Engineer: What is the target, and where is the site?

Analyst: It is a bacterial response regulator, possibly just one domain of it. The site is mostly helix surface and adjoining loops.

Engineer: The target sequence is: RMMDDSFNYSDQPLVLVVDDVPDNLELMSELLLDSYRVKVASTGINALRIAASDTPPDLILLDVMMPGMDGYEVCRALKQNPRTENIPVIFLT

The starting antibody Fv is: VH: QVQLQQSGAELVKPGASVKLSCKASGYESTYYLANWVRQRPEQGLEWIGWILPSNRSTQYNEKFKGKATLTTDTSSSTAYMQLSRLTSEDSAVYFCARTDVFAFTEYWGQGTLVTVSA VL: DIVMTQSPATLSVTPGDRVSLSCRASQSISDYLHWYQQKSHESPRLLIKYADERASGIPSRFSGSGSGSDFTLSINSVEPEDVGVYYCQNFNFDGSTFGAGTKLELK

Structure prediction before any mutation:
């Protein structure tokens, strides 16, 4: 069991991990939780909702190969929306 | 304010195909899903599928694969659903709905009645 | 496939009553649950999105709660115009399922 949630302060950067494969989301979350707060999205479309929320991520790690809306299109949509256009995106290949 | 206008009622024979349309008016983003929903007489709502006009990707309820084909014409803001090999069980009202992908703002058309009669 | 189970099937009420409509998902769906109202001979209308967010223009007497697999739509004080069928919907953009609906009627 990881540490008490009370030590995950809001001053840690928030990373959104986007991948349609649950094992990849779990792996990336495990690797990142030591240094970051983490949110996950299993669809590109839901990633857009989270990115535009009242608690936007500081960084988006974005898988390219996803059904429906692929990572390139997600990135394009993010850059067209003033609420999300400045969030850095790193593609996962 | 977005308004959705669906095509008029259809009366067709078994085995035929029909193509239903759903035209949006007003301002809208290019990032919305056009959903289709069936409601048979005195029954609940059945989700058929959606199409994303920006890249024409689709998602179908497995029950409707091979029955429904979703397409779109972004220049006219119109979504289409073709229903093929119609039987009496396909007699229903068919709704379209458009869902914005960022905010989940949703608008519904008025429905199109399809009657399949021998 | 995710099954959405709504209860009760029919709810008979008197104006002013506080009512709760239940929706249960066959597996966890997080907050990807939406509520709709359909009045006789009308298109469905979105009431609540993402379990607890009221859609634009929806009266404050409607509220949603729950997460995971158990969800509730509450109407604080029923009005005569609330008669209709209420549907829950699981929708995370990778597919969708509606419940069978709860019919709200006046006694």
């Amino acid at each position: 069991r990881m540490m008490d949630d009370s030590f995950n302060y809001s001053d840690q950067p928030l990373v959104l991990v986007v991948d349609d494969v649950p094992d990849n989301l779990e792996l990336m979350s495990e690797l990142l939780l030591d240094s970051y707060r983490v949110k996950v999205a299993s669809t590109g479309i839901n990633a857009l909702r989270i990115a535009a929320s009242d608690t936007p991520p500081d960084l988006i790690l974005l898988d390219v190969m996803m059904p429906g809306m692929d990572g390139y299109e997600v990135c394009r949509a993010l850059k067209q929306n003033p609420r999300t256009e400045n969030i850095p995106v790193i593609f996962l290949t | 304010q977005v308004q959705l206008q669906q095509s008029g009622a259809e009366l067709v024979k078994p085995g035929a195909s029909v193509k239903l349309s759903c035209k949006a008016s007003g301002y809208e983003s290019t990032y919305y899903l056009a959903n289709w929903v069936r409601q048979r007489p005195e029954q609940g709502l059945e989700w058929i599928g959606w199409i994303l006009p920006s890249n024409r990707s689709t998602q179908y309820n497995e029950k409707f694969k091979g029955k429904a084909t979703l397409t779109t014409d972004t220049s006219s803001s119109t979504a289409y659903m073709q229903l093929s090999r119609l039987t009496s069980e396909d007699s229903a009202v068919y709704f379209c709905a458009r869902t914005d992908v960022f905010a989940f703002t949703e608008y519904w058309g008025q429905g199109t009645l399809v009657t399949v009669s021998a | 496939d995710i099954v959405m189970t709504q209860s009760p099937a029919t709810l008979s009420v008197t104006p002013g009553d506080r009512v709760s409509l239940s929706c249960r998902a066959s597996q966890s769906i997080s907050d990807y649950l939406h509520w709709y109202q359909q009045k006789s001979h009308e298109s469905p209308r979105l009431l609540i999105k993402y379990a607890d967010e009221r859609a634009s223009g929806i009266p404050s007497r409607f509220s949603g709660s729950g997460s995971g697999s158990d969800f509730t739509l509450s109407i604080n004080s029923v009005e005569p115009e609330d008669v209709g069928v209420y549907y829950c919907q699981n929708f995370n953009f990778d597919g969708s399922t509606f419940g069978a609906g709860t019919k709200l009627e006046l006694k």

How should I read the results?

Analyst: Both the complexes and the binding outcomes are computed, not measured. Numbering runs sequentially along each chain. Antibody residues carry VH or VL, and unlabelled ones belong to the target.

Engineer: The first round is VL N92D, in CDR-L3. What happens?

Analyst: VL Asn92 only grazes Ser42, Thr43 and Asn46. The swap is predicted to impair binding, and no reliable pose emerges. Such faint contacts don't explain the loss.

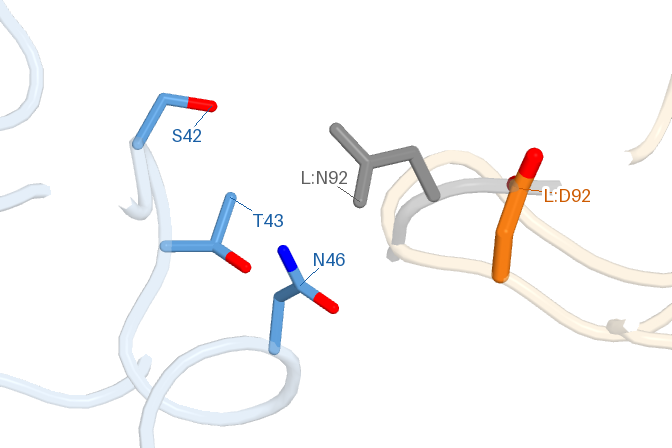
VL N92D near Ser42, Thr43 and Asn46, with the old side chain gray, the new one orange and target residues blue. Only one of the repeated predictions is pictured each time, with dashes for its possible hydrogen bonds; only those that persist from model to model count as bonds in the text.

Engineer: What about VH F102W, in CDR-H3?

Analyst: VH Phe102 nestles among Leu48, Ala52, Ala77 and Asn81. Tryptophan is strongly disfavored by the calculation. Its placement is uncertain, but the double ring may be too large for this mostly nonpolar pocket.

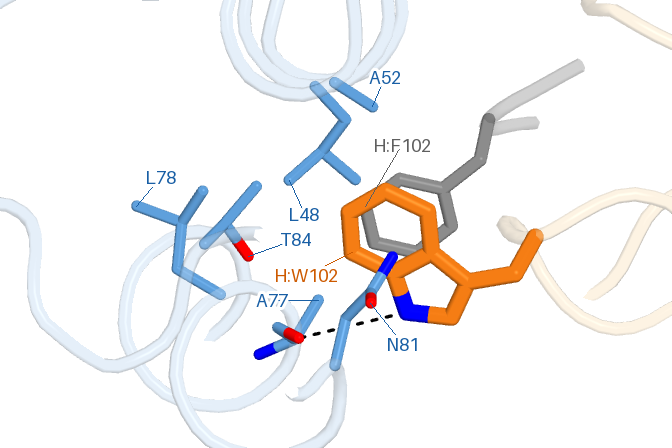
VH F102W with Leu48, Ala52, Ala77 and Asn81.

Engineer: And VH S54N with VL N92Q?

Analyst: VH Ser54, in CDR-H2, has no lasting target contact, and VL Asn92 has only its faint ones. The modelled interface deteriorates. There is no dependable pose, and neither swap can be singled out.

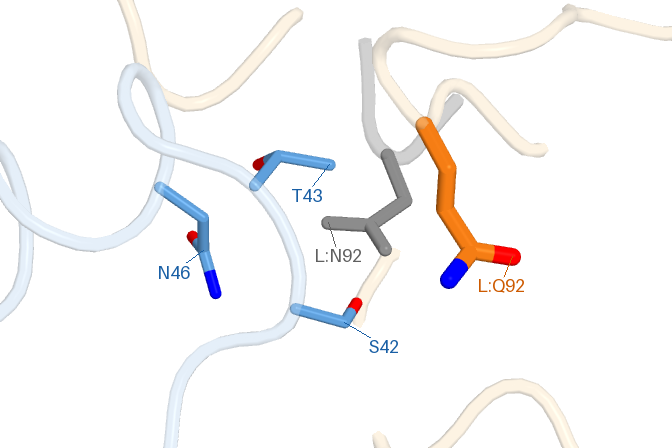
VL N92Q near Ser42, Thr43 and Asn46, with the variant overlaid on the earlier pose.

Engineer: How does VH F102L fare?

Analyst: It removes the ring lying between Leu48 and Ala77, and is predicted to be highly deleterious. The pose is unresolved. Leucine is also nonpolar, so the pocket probably needs the ring's size and flat shape too.

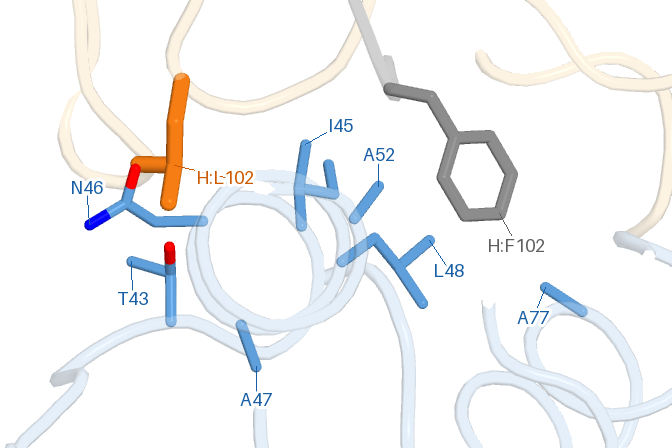
VH F102L near Leu48, Ala52 and Ala77, with the variant overlaid on the earlier pose.

Engineer: What about VH F102Y with VL Y32V?

Analyst: VH Phe102 occupies that pocket, while VL Tyr32, in CDR-L1, rests against Asn46 and hydrogen-bonds to it. The modelled interface deteriorates sharply, leaving no trustworthy pose. The added hydroxyl may fit poorly, and valine's side chain cannot make that hydrogen bond, so either could be responsible.

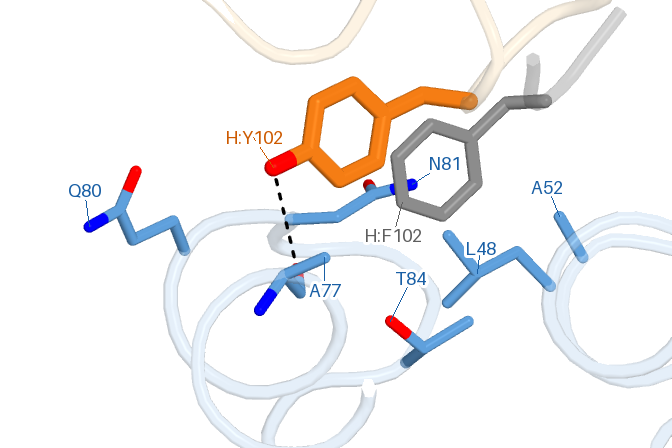
VH F102Y with Leu48, Ala52, Ala77 and Asn81.

Engineer: Next is VH S57Y, in CDR-H2.

Analyst: VH Ser57 touches Gly68. The swap is predicted to be beneficial and enters the working design. Tyrosine covers Pro67 as well as Gly68. Aromatic rings pair well with proline and with the backbone that glycine leaves exposed, which likely explains the gain.

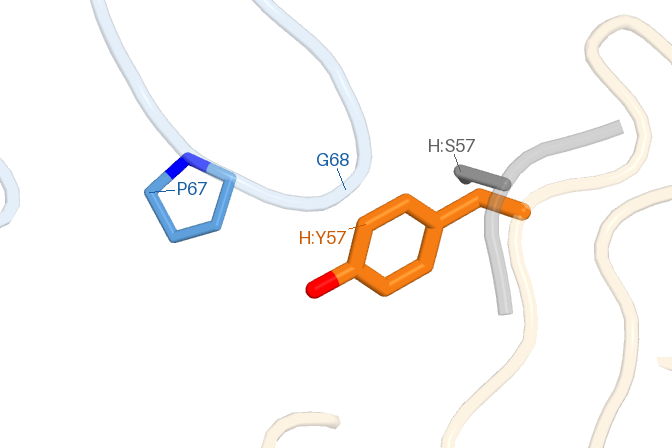
VH S57Y beside Pro67 and Gly68.

Engineer: And VH Y57R from there?

Analyst: That replaces the ring over Pro67 and Gly68. The calculation strongly disfavors it, so tyrosine stays. No pose is secure, but a flexible, charged chain probably covers this loop poorly.

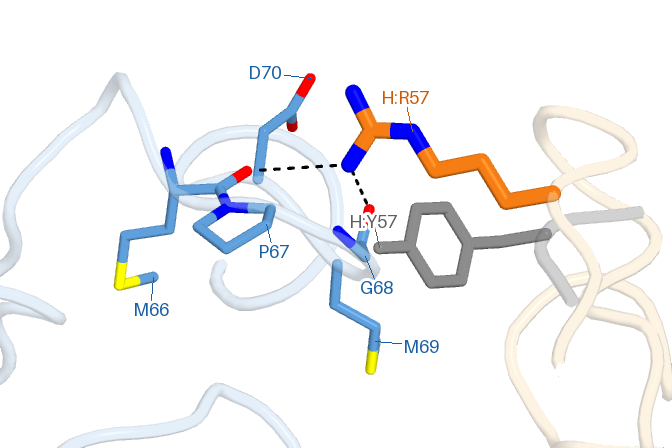
VH Y57R beside Pro67, Gly68 and Met69.

Engineer: What does VH Y31R/F102R do?

Analyst: VH Tyr31, in CDR-H1, lies against Met69 and Ala77, and VH Phe102 meets Leu48, Ala77 and Asn81. The pair is predicted to impair binding severely, with no credible pose. Both swaps put charge on largely nonpolar surface, a plausible cause, though their effects can't be separated.

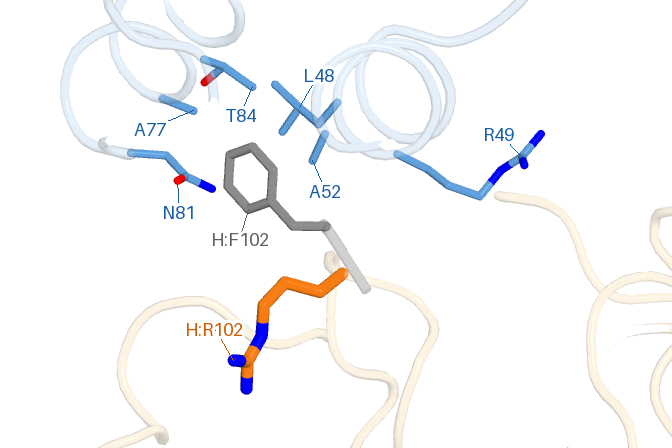
VH F102R near Leu48, Ala52, Ala77 and Asn81, with the variant overlaid on the earlier pose.

Engineer: How about VL N92D/F93G?

Analyst: VL Asn92 skims Ser42, Thr43 and Asn46, while VL Phe93 presses against Ile45 and Asn46. The modelled interface improves, and both swaps join the working design. VL Asp92 hydrogen-bonds through its backbone to Thr43, and VL Gly93 just brushes Thr43 and Ile45.

Engineer: Why, when VL N92D was disfavored earlier?

Analyst: Perhaps losing the ring lets the loop settle close enough for that bond. The glycine swap has no round of its own, so the credit belongs to the pair.

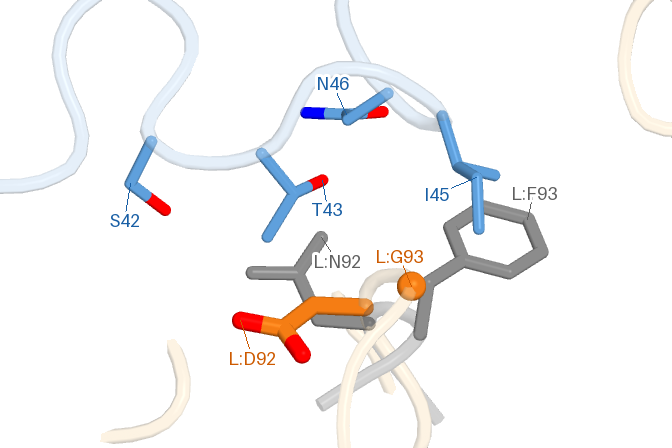
VL N92D/F93G with Ser42, Thr43, Ile45 and Asn46.

Engineer: What happens with VH F102K?

Analyst: VH Phe102 still contacts Leu48, Ala52, Ala77 and Asn81. Lysine is predicted to be very deleterious. It keeps only Ala77, and VH Trp50 loses Ile45. VH Val101 gains Met69, and VL Asp31 and VL Glu53 form salt bridges with Arg49, but these apparently cannot make up for the lost nonpolar packing.

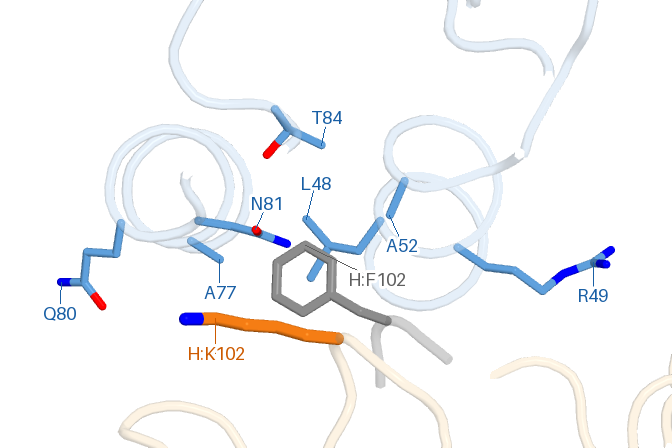
VH F102K with Leu48, Arg49, Ala52, Ala77 and Asn81.

Engineer: And VL G93L?

Analyst: VL Gly93 has only a light touch on Thr43 and Ile45. With leucine, the modelled interface deteriorates greatly. The new side chain reaches Thr43, Ile45, Pro67 and Gly68, but VH Trp50 loses Ile45. The added bulk may displace a more valuable contact.

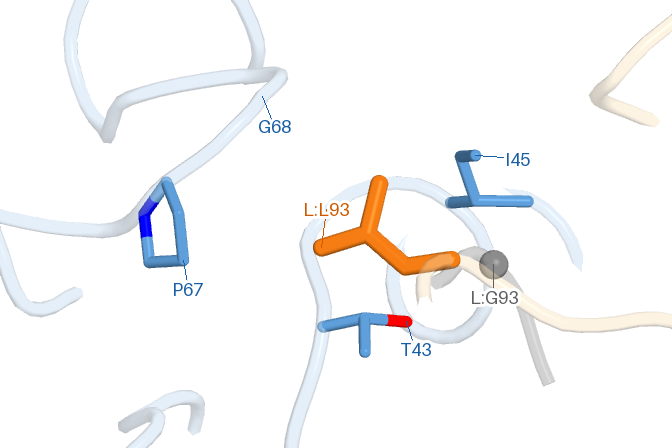
VL G93L among Thr43, Ile45, Pro67 and Gly68.

Engineer: What about VH L33W, in CDR-H1?

Analyst: VH Leu33 sits against Ile45. The swap is heavily disfavored by the calculation, and the pose is unclear. VH Trp50 and VH Val101 already flank Ile45, so there is probably no room for another large ring.

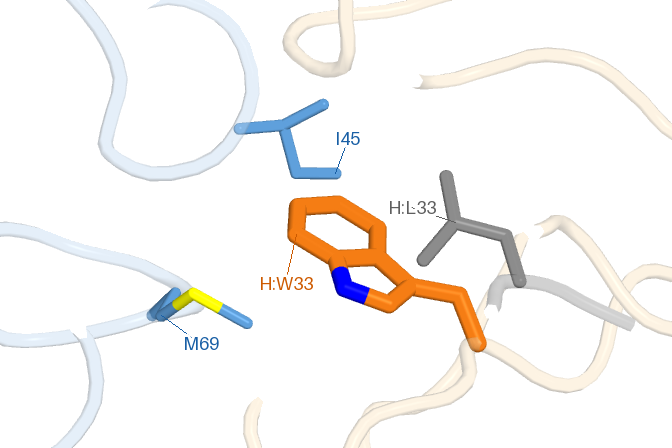
VH L33W near Ile45 and Met69.

Engineer: How does VL G93N fare?

Analyst: Again the starting point is glycine, just within reach of Thr43 and Ile45. Asparagine is predicted to impair binding greatly. It contacts Thr43 and hydrogen-bonds to the Pro67 backbone, but VH Leu33 and VH Trp50 lose Ile45, and VH Leu52 loses Met69. Polar and nonpolar replacements both disturb the packing, suggesting that this loop arrangement needs glycine's small size or flexibility.

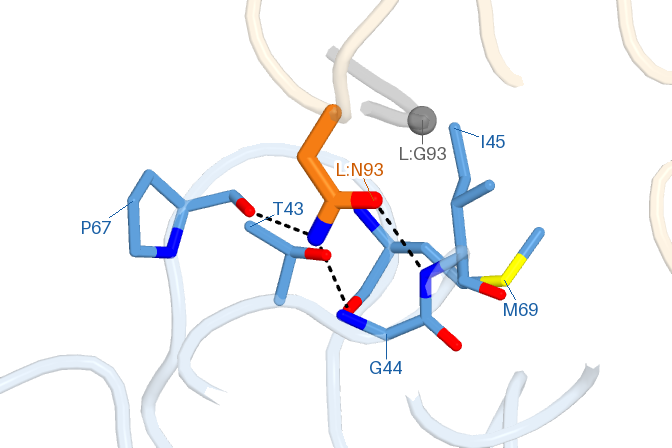
VL G93N near Thr43, Ile45 and Pro67, with the old binder overlaid on the new pose.

Engineer: Next is VL Y50D, in CDR-L2.

Analyst: VL Tyr50 leans on Arg49. The calculation favors the swap, and the working design takes it up. Aspartate forms a salt bridge with Arg49. VH Phe104 now touches that arginine too, and VH Tyr31 gains a hydrogen bond to Gln80. Charge pairing likely helps, perhaps together with a small adjustment of the interface.

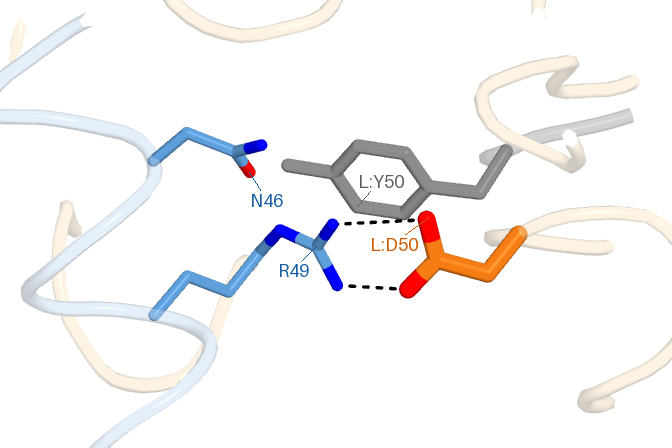
VL Y50D with Asn46 and Arg49.

Engineer: And VL D94L, in CDR-L3?

Analyst: VL Asp94 makes marginal contact with Thr43. The swap is predicted to be about neutral, so aspartate stays. Leucine rests on Thr43 and Pro67, but this extra contact brings no evident benefit.

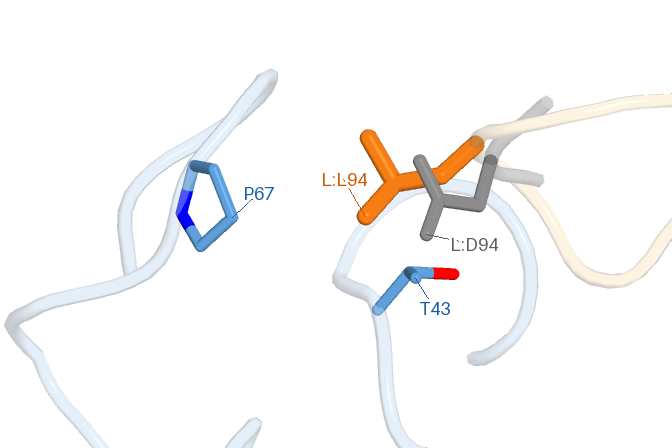
VL D94L beside Thr43 and Pro67.

Engineer: Which design is best overall?

Analyst: The one with VH S57Y and VL Y50D/N92D/F93G. It is predicted to bind far better than the start, and its interface is modelled with confidence.

Its sequence is: VH: QVQLQQSGAELVKPGASVKLSCKASGYESTYYLANWVRQRPEQGLEWIGWILPSNRYTQYNEKFKGKATLTTDTSSSTAYMQLSRLTSEDSAVYFCARTDVFAFTEYWGQGTLVTVSA VL: DIVMTQSPATLSVTPGDRVSLSCRASQSISDYLHWYQQKSHESPRLLIKDADERASGIPSRFSGSGSGSDFTLSINSVEPEDVGVYYCQNFDGDGSTFGAGTKLELK

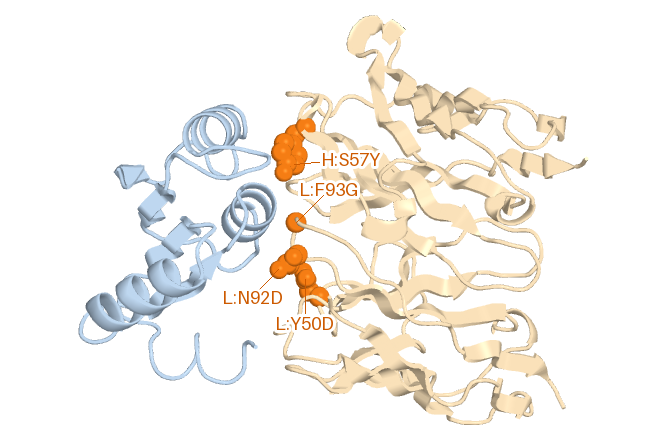
The final complex, with the target pale blue, the binder pale orange and side chains that differ from the start as orange spheres.

Engineer: So what does this target want from a binder?

Analyst: The predictions favor a snug nonpolar core. That means phenylalanine at VH 102 among Leu48, Ala52, Ala77 and Asn81, with VH Leu33, VH Trp50 and VH Val101 around Ile45. VH Tyr31 and VH Leu52 cover Met69.

Around that core, they favor tyrosine at VH 57 over Pro67 and Gly68, aspartate at VL 50 opposite Arg49, and VL Asp92 paired with VL Gly93 beside Thr43. The model also retains hydrogen bonds from VH Asn55 to Gly68 and Glu73, and from VL Tyr32 to Asn46, though neither residue is changed on its own.

They disfavor replacing VH Phe102, enlarging VH Leu33, putting arginine at VH 57, or restoring a side chain at VL 93. Above all, they argue against new contacts that cost the packing around Ile45.